The surface we are looking at is mostly beta strand. It offers a run of arginine and lysine side chains, a tryptophan, some smaller hydrophobic residues, and backbone groups available for hydrogen bonding. It belongs to a transthyretin/hydroxyisourate hydrolase domain-containing protein, and the binder covering it is a nanobody.

Here is the target, possibly one domain of the full protein: MKLVVSVMDGTNGQPADGLSVRLEQFGLDGWRRIWKGITGEDGRSGCAVSPGEIDGFSRLTLETDRYFATLGLRPFYSHITVELSGGEPHDRQELSVVLTPHGYVVCGAG

And here is the starting nanobody: QVQLVESGGGLVQVGGSLRLSCVVSGSTFSYSNVGWYRQAPGKRREMVADIDIDGDPRYAGSVKGRFTISRDNAKKTSYLQMNNVKPEDTGVYYCRLWSFDDYWGQGTQVTVSS

Predicted complex (target, then binder):
């Protein structure tokens, strides 16, 4: 299974280049990092997810405060976290995101 | 093409030290997570350590405090420093590089002898 996130910067209509993203899974000691990535020039990042790495609850966090800080902007949200359904693997899962400092839209595709 | 070449394996005495290297040829190293896995005869492959793109490491409980993972993005290399090795550390050590795609090296043998 492959997880892909695609992010558009709504302030300039361009892909959000340089946005840090992390995937975590809930375990015995709380949330545990499985993977971390950063969006490229196309606004995309993603990871191959091994069998058993997504067993139960997982979440994807976009580190939006750091991203907007590099642009000289002050975001309303420190970060954005999307919890994902567990145990439903497709060949590919994709999240499409549009960001502004004060709002966001997240759409899933599978 | 992405290739992962592990080196530095060999024979080491109990309590000794060994340093493994994984050299990556390809353009995606700095955007990828890198880690080390091991497999002993008759056992499943298990995670030993990994390090994300920000340099934040994670360790299996069995090696925490004894092993140290690091990465050098300029050299496209990950290192696993193995200190105070034990017989149960014996196995084939594999380098893994993952992002959109999942790549594995061929492995390097580590044998801990008394």
């Amino acid at each position: 299974m492959k997880l892909v996130v695609s992010v558009m910067d709504g302030t300039n209509g361009q892909p959000a280049d340089g946005l840090s993203v992390r995937l975590e899974q809930f375990g015995l000691d709380g949330w545990r990092r499985i993977w971390k990535g950063i969006t490229g020039e196309d606004g995309r990042s993603g990871c191959a997810v091994s069998p058993g790495e997504i067993d139960g609850f997982s979440r994807l966090t976009l580190e939006t405060d750091r991203y907007f800080a590099t642009l000289g902007l002050r975001p309303f949200y420190s970060h954005i976290t999307v919890e994902l359904s567990g145990g439903e693997p497709h060949d590919r899962q994709e999240l499409s995101v549009v960001l502004t400092p004060h709002g966001y839209v997240v759409c899933g595709a599978g | 093409q992405v290739q992962l070449v592990e080196s530095g394996g060999g024979l080491v005495q109990v309590g000794g030290s060994l340093r493994l290297s994984c050299v990556v040829s390809g353009s995606t190293f700095s955007y990828s997570n890198v880690g080390w896995y091991r497999q002993a005869p008759g056992k499943r492959r298990e995670m030993v350590a990994d390090i994300d793109i920000d340099g934040d490491p994670r360790y299996a409980g069995s090696v925490k405090g004894r092993f140290t993972i690091s990465r050098d993005n300029a050299k496209k290399t990950s290192y696993l420093q193995m200190n105070n090795v034990k017989p149960e550390d014996t196995g084939v050590y594999y380098c893994r590089l993952w992002s959109f795609d999942d790549y594995w090296g061929q492995g390097t043998q580590v044998t801990v002898s008394s």

All structures and binding effects here are computed estimates that only experiments could confirm. Numbering runs sequentially along each chain, with no antibody scheme.

At the start, the binder's CDR1 rests on target W35 and I38, its CDR2 aspartates pair with target R33 and K36, and its CDR3 runs alongside target G46 to A48. Each variant is made from, and compared with, the best binder so far, which we call the parent.

## Position 53

We begin in CDR2 with I to V at position 53, and the predicted effect is negative. The parent's isoleucine lies against target K36, G37 and I38. Valine is one carbon smaller and may cover that stretch less well, but the variant cannot be placed reliably, so this remains a guess.

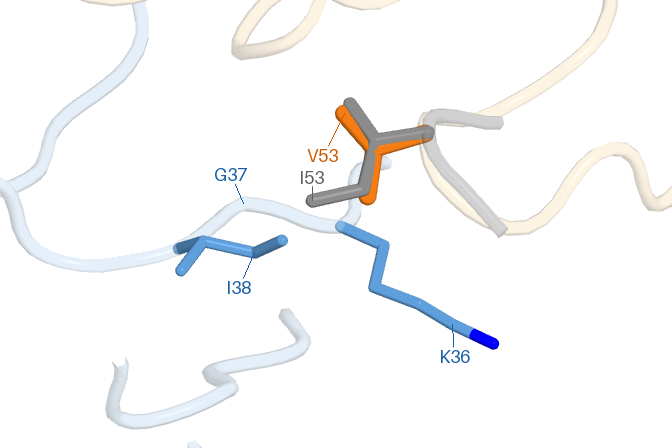
I to V at position 53 beside target K36, G37 and I38, with the old side chain gray, the new one orange and target residues blue. In every panel, a dashed line is a polar contact in that particular model; only those that persist from model to model count as bonds in the text.

## Position 58

Next comes R to Q at position 58, which outperforms the parent in silico by a wide margin. This CDR2 arginine sits close to two other positive charges, target R32 and R33. Neutral glutamine rests against both and hydrogen bonds to the backbone of R33, so it probably trades repulsion for attraction. Elsewhere, binder W98 gains a hydrogen bond to the backbone of target I34, while binder D56 loses its salt bridge with target K36. This variant becomes the parent.

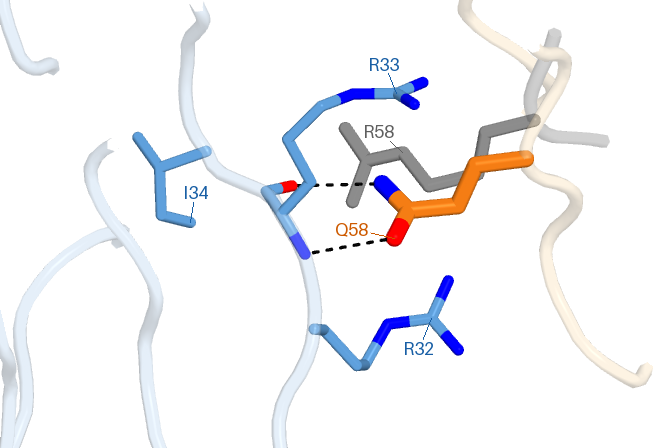
R to Q at position 58, with target R32, R33 and I34.

## Position 102

In CDR3, D to G at position 102 leaves the prediction essentially unchanged. Glycine gives up most of the aspartate's contact with target A48. Hydrogen bonds from CDR3 to target I34 and K2 disappear, while CDR1 gains bonds to the backbone of target I34 and I38, perhaps in compensation. We keep the parent.

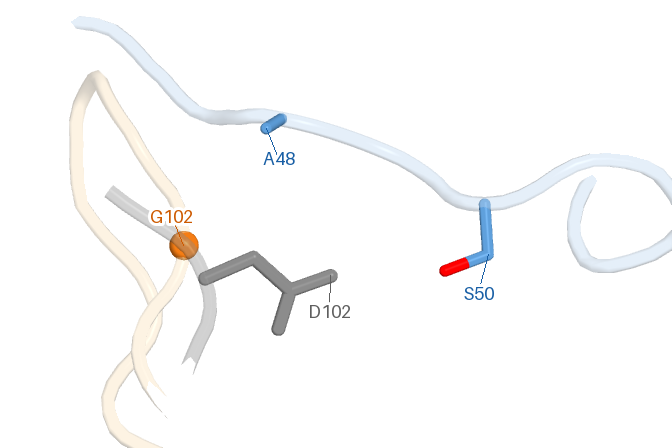
D to G at position 102, with target A48 and S50.

## Position 98

W to F at position 98 is computed to be unfavorable. Either ring lets CDR3 lean on target W35, but phenylalanine has no ring NH to donate to the backbone of target I34. In this parent, that missing hydrogen bond is the likely cost.

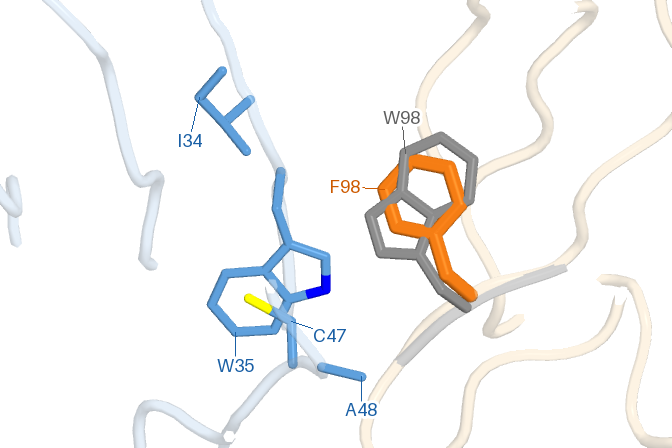
W to F at position 98, with target I34, W35, C47 and A48.

## Position 100

For F to P at position 100, the predicted effect is strongly negative. The phenylalanine covers target V4, S45 and G46, and its backbone hydrogen bonds to target K2 and G46. Proline lacks both the aromatic ring and a backbone NH, which this parent may depend on. No dependable arrangement emerges to confirm that.

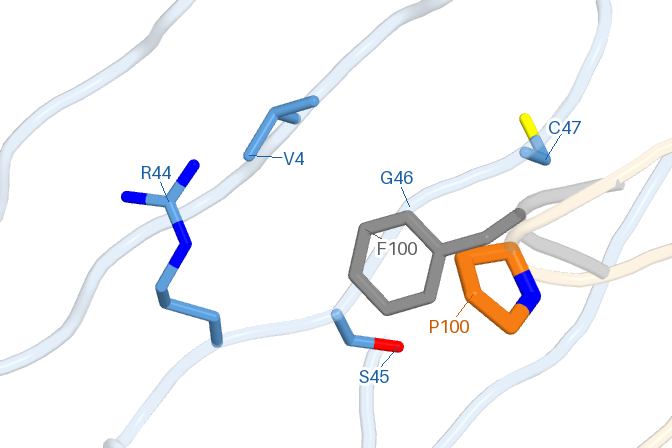
F to P at position 100, with target V4 and R44 through C47.

## Positions 50, 53, 54 and 56

Now we combine D to E at position 50, I to S at 53, D to S at 54 and D to E at 56. The variant underperforms badly in silico. In the parent, D50 and D56 engage target R33, while I53 and D54 meet target K36. The serines remove a hydrophobic surface and a charge, and the glutamates change the reach of two acids. The modelled complex is too uncertain to show what follows, and no single replacement can be blamed.

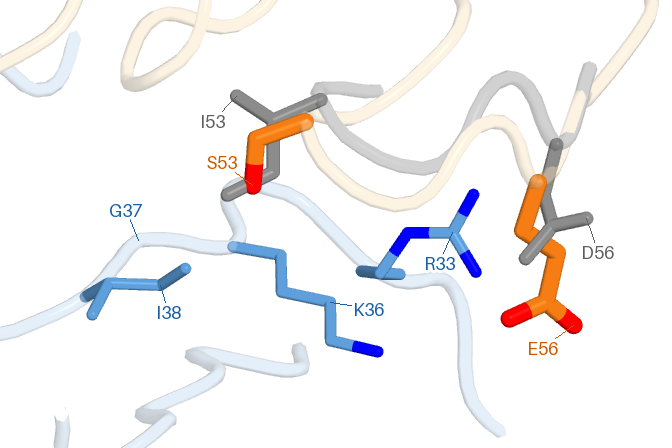
I to S at position 53 and D to E at 56, with target R33, K36, G37 and I38.

## Histidine at position 58

Q to H at position 58 is computed to be highly unfavorable. Histidine still touches target R32, but gives up glutamine's packing and backbone hydrogen bond with target R33. Binder W98 also loses its bond to target I34. The salt bridge from binder D56 to target K36 returns, apparently without making up the difference.

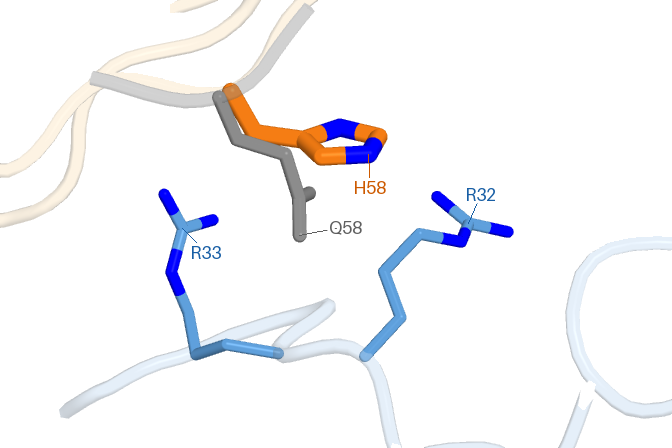
Q to H at position 58, with target R32 and R33.

## Tryptophan at position 58

A larger ring, Q to W at position 58, underperforms in silico as well, though less severely. Again the side chain contacts only target R32, and binder D56 regains target K36. Both rings miss the backbone of target R33, which suggests that glutamine's flexible amide contributes more than the removal of a positive charge.

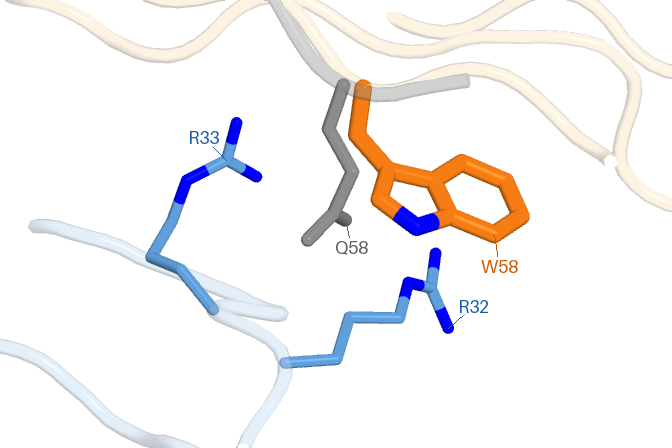
Q to W at position 58, with target R32 and R33.

## Positions 33, 56, 98 and 102

This variant carries N to D at position 33, D to W at 56, W to L at 98 and D to K at 102. The predicted effect is sharply negative. The parent's N33 and W98 both contact target W35 and hydrogen bond to the backbone beside it, and their replacements lack side-chain donors. We also add bulk near target R33 and reverse a charge near target A48. With no trustworthy placement, these possible causes stay unresolved.

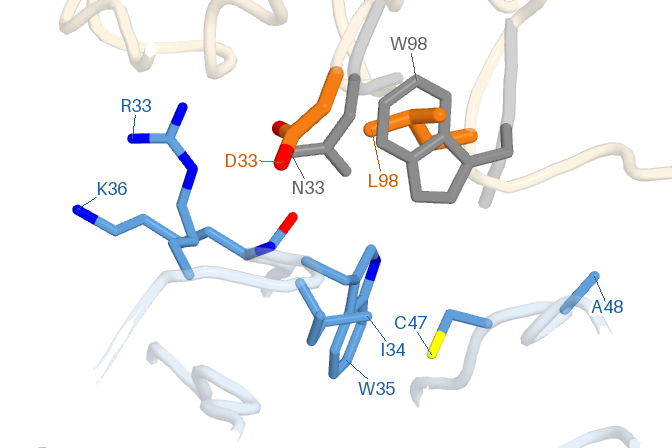
W to L at position 98 and N to D at 33, laid onto the parent's pose, with target R33 through K36, C47 and A48.

## Positions 51, 52, 54 and 59

Back in CDR2, we take I to G at position 51, D to N at 52, D to E at 54 and Y to F at 59. Together they are computed to be very unfavorable. Binder I51 and Y59 have little contact with the target, whereas D52 and D54 form salt bridges with target R33 and K36. Neutralizing one acid and lengthening the other could disturb that pairing, and glycine could loosen the loop. Where this variant would sit is unclear.

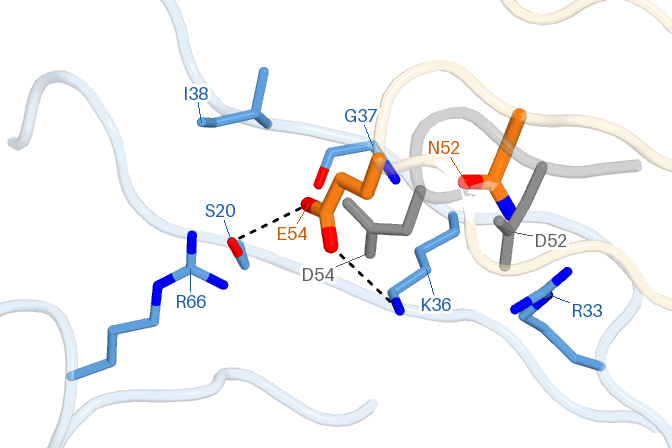
D to N at position 52 and D to E at 54, with target residues including R33, K36 and R66.

## Positions 33, 53, 98 and 100

Here we make N to Q at position 33, I to P at 53, W to F at 98 and F to P at 100. The variant greatly outperforms the parent in silico and takes its place.

Binder Q33 keeps asparagine's contacts with target W35 and the K36 backbone, and with its longer reach also hydrogen bonds to target R33 and the I34 backbone. Binder P53 spans target K36 to I38, and binder Y31 settles onto target I38 and T39, pairing backbones with I38. In CDR3, F98 stays on target W35, and P100 touches target V4 and G46 without the former backbone bonds.

Notice that both CDR3 replacements are unfavorable alone. Perhaps Q33 takes over the bond to target I34 and makes the tryptophan dispensable, but the contacts do not explain why P100 is now tolerated. The credit belongs to the combination.

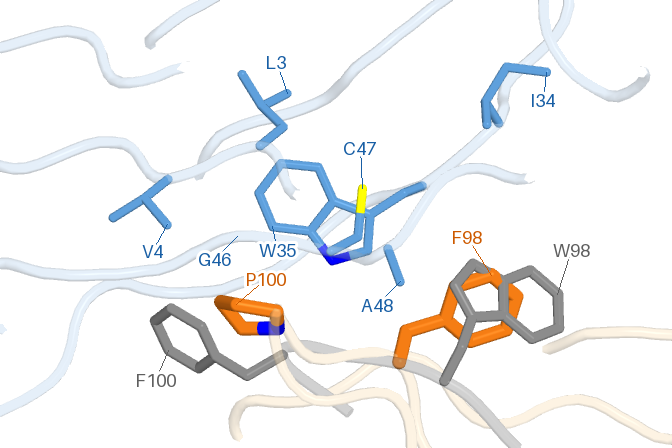
F to P at position 100 and W to F at 98, with target residues including V4, I34, W35 and G46.

## Positions 31, 50, 52 and 99

With Y to T at position 31, D to E at 50, D to M at 52 and S to K at 99, the predicted effect is strongly negative. Threonine loses tyrosine's hold on target I38 to G40, and methionine cannot form a salt bridge with target R33. Binder E50 pairs with target R32 instead of R33, and binder K99 swaps a backbone bond to target A48 for a salt bridge with target E53. The nanobody shifts, and its Q33 loses several contacts. New charge pairs, including those from binder D56, seem a poor substitute for the original fit.

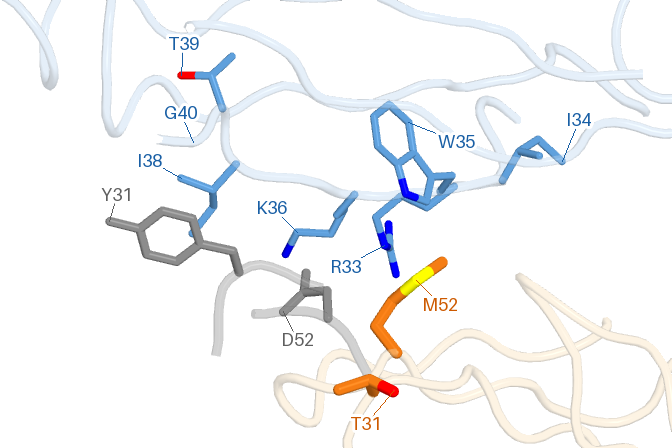
D to M at position 52 and Y to T at 31, with target R33 through K36 and I38 through G40.

## Position 51

I to Y at position 51 underperforms in silico. Either side chain only grazes target R33, so the interface contacts offer no explanation.

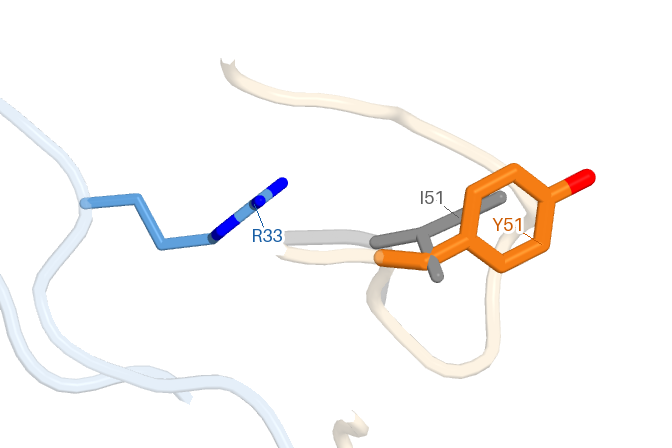
I to Y at position 51, with target R33.

## Position 30

In CDR1, S to D at position 30 is computed to be about neutral. Both residues merely brush target I38, so the added charge probably has little to act on. The parent stays.

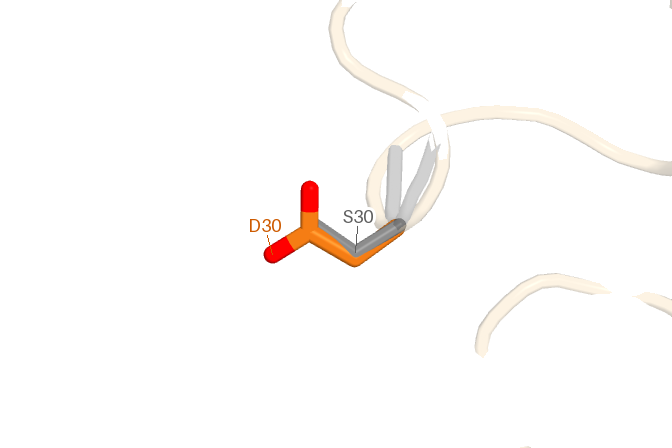
S to D at position 30, with no target residue near enough to draw.

## Positions 31, 33, 96 and 102

Consider Y to H at position 31, Q to N at 33, R to L at 96 and D to N at 102. This set underperforms heavily in silico. Histidine keeps the backbone bond to target I38 but no longer covers T39 and G40. The shorter binder N33 misses target R33 and I34. Leucine gives up arginine's salt bridge with target E53 and its hydrogen bond to target A48, although binder N102 still touches A48. Any of these losses may contribute.

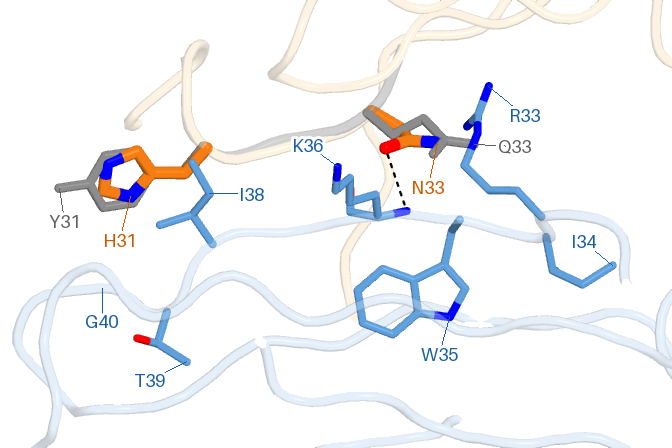
Y to H at position 31 and Q to N at 33, with target R33 through K36 and I38 through G40.

## Glutamate at position 100

P to E at position 100 makes no appreciable predicted difference. Glutamate stays on target V4, forms salt bridges with target R44 and R92, and restores the backbone bond to target G46, while binder P53 loses contact with target G37. The cost of stripping water from the charges may offset the new bonds. Proline is carried forward.

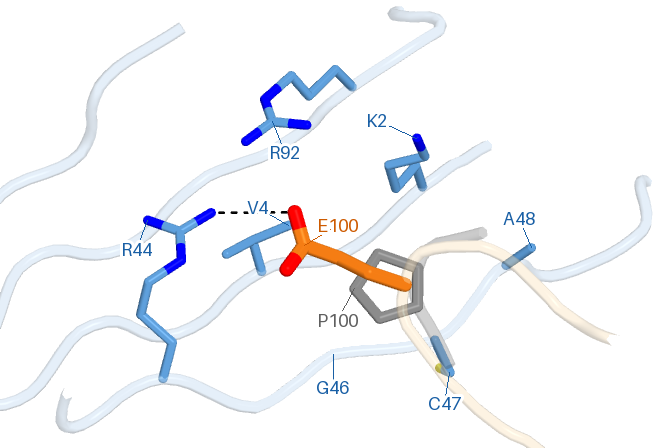
P to E at position 100, with target residues including V4, R44, G46 and R92.

## Position 33

Q to Y at position 33 is computed to be strongly unfavorable. Glutamine's slim amide bonds to target R33 and the backbone of I34 and K36 while resting on W35. A bulky, rigid ring probably cannot reproduce that network, although the variant has no reliable bound structure to inspect.

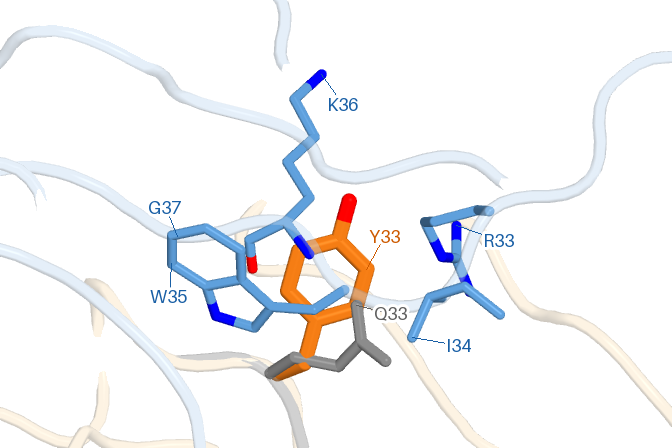
Q to Y at position 33, laid onto the parent's pose, with target R33 through G37.

## Positions 31, 53, 58 and 100

We turn to Y to L at position 31, P to I at 53, Q to E at 58 and P to E at 100. The predicted effect is large and negative. Leucine still touches target I38, but loses the backbone pairing and the contacts with T39 and G40. Binder E58 has a charge that suits target R33, yet lacks glutamine's hydrogen bond to its backbone. Binder I53 covers the same residues as proline, and E100 is neutral alone, so suspicion falls on positions 31 and 58, without proof. The links from binder Q33 to target R33 and from binder D54 to target R66 also disappear.

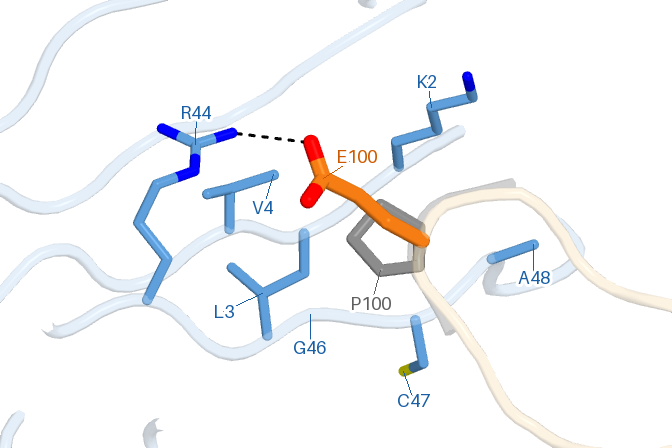
P to E at position 100, with target residues including V4, R44 and G46.

## What this target asks of a binder

The best design overall combines R to Q at position 58 with the joint replacements giving Q33, P53, F98 and P100. It far outperforms the start in silico, and its interface is modelled with confidence.

Its sequence is: QVQLVESGGGLVQVGGSLRLSCVVSGSTFSYSQVGWYRQAPGKRREMVADIDPDGDPQYAGSVKGRFTISRDNAKKTSYLQMNNVKPEDTGVYYCRLFSPDDYWGQGTQVTVSS

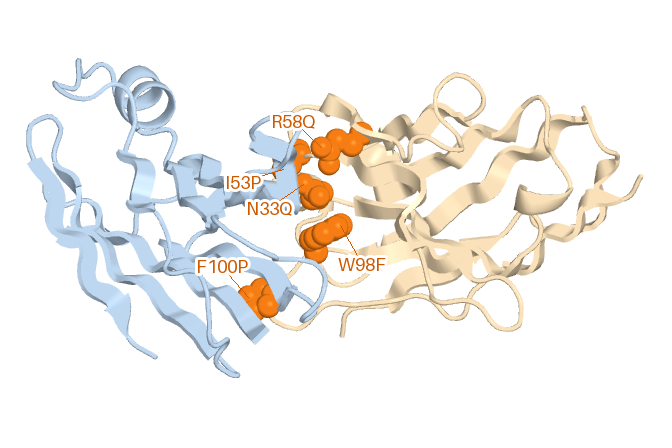
The final complex, with the target pale blue, the binder pale orange and side chains that differ from the start as orange spheres.

The predictions favor a binder that follows the target strand from R33 to G40 and hydrogen bonds to its backbone. That means glutamine at binder positions 33 and 58, and a tyrosine at 31 lying across target I38 to G40. They favor keeping the binder's aspartates at 50, 52 and 54 opposite target R33, K36 and R66, and binder R96 and S99 beside target A48, with R96 also reaching target E53. Our evidence for these positions and for 31 comes only from combined replacements.

For packing, the favored design sets binder P53 over target K36 to I38 and an aromatic residue at 98 against target W35. In that setting, binder position 100 accepts proline or glutamate, and positions 30 and 102 each tolerate the single replacement tried.

The predictions argue against arginine or a ring at binder position 58, a bulky ring at 33, and wholesale changes to the acidic CDR2. They also caution us against assuming that extra salt bridges help, or that a replacement that is unfavorable alone rules out every combination containing it.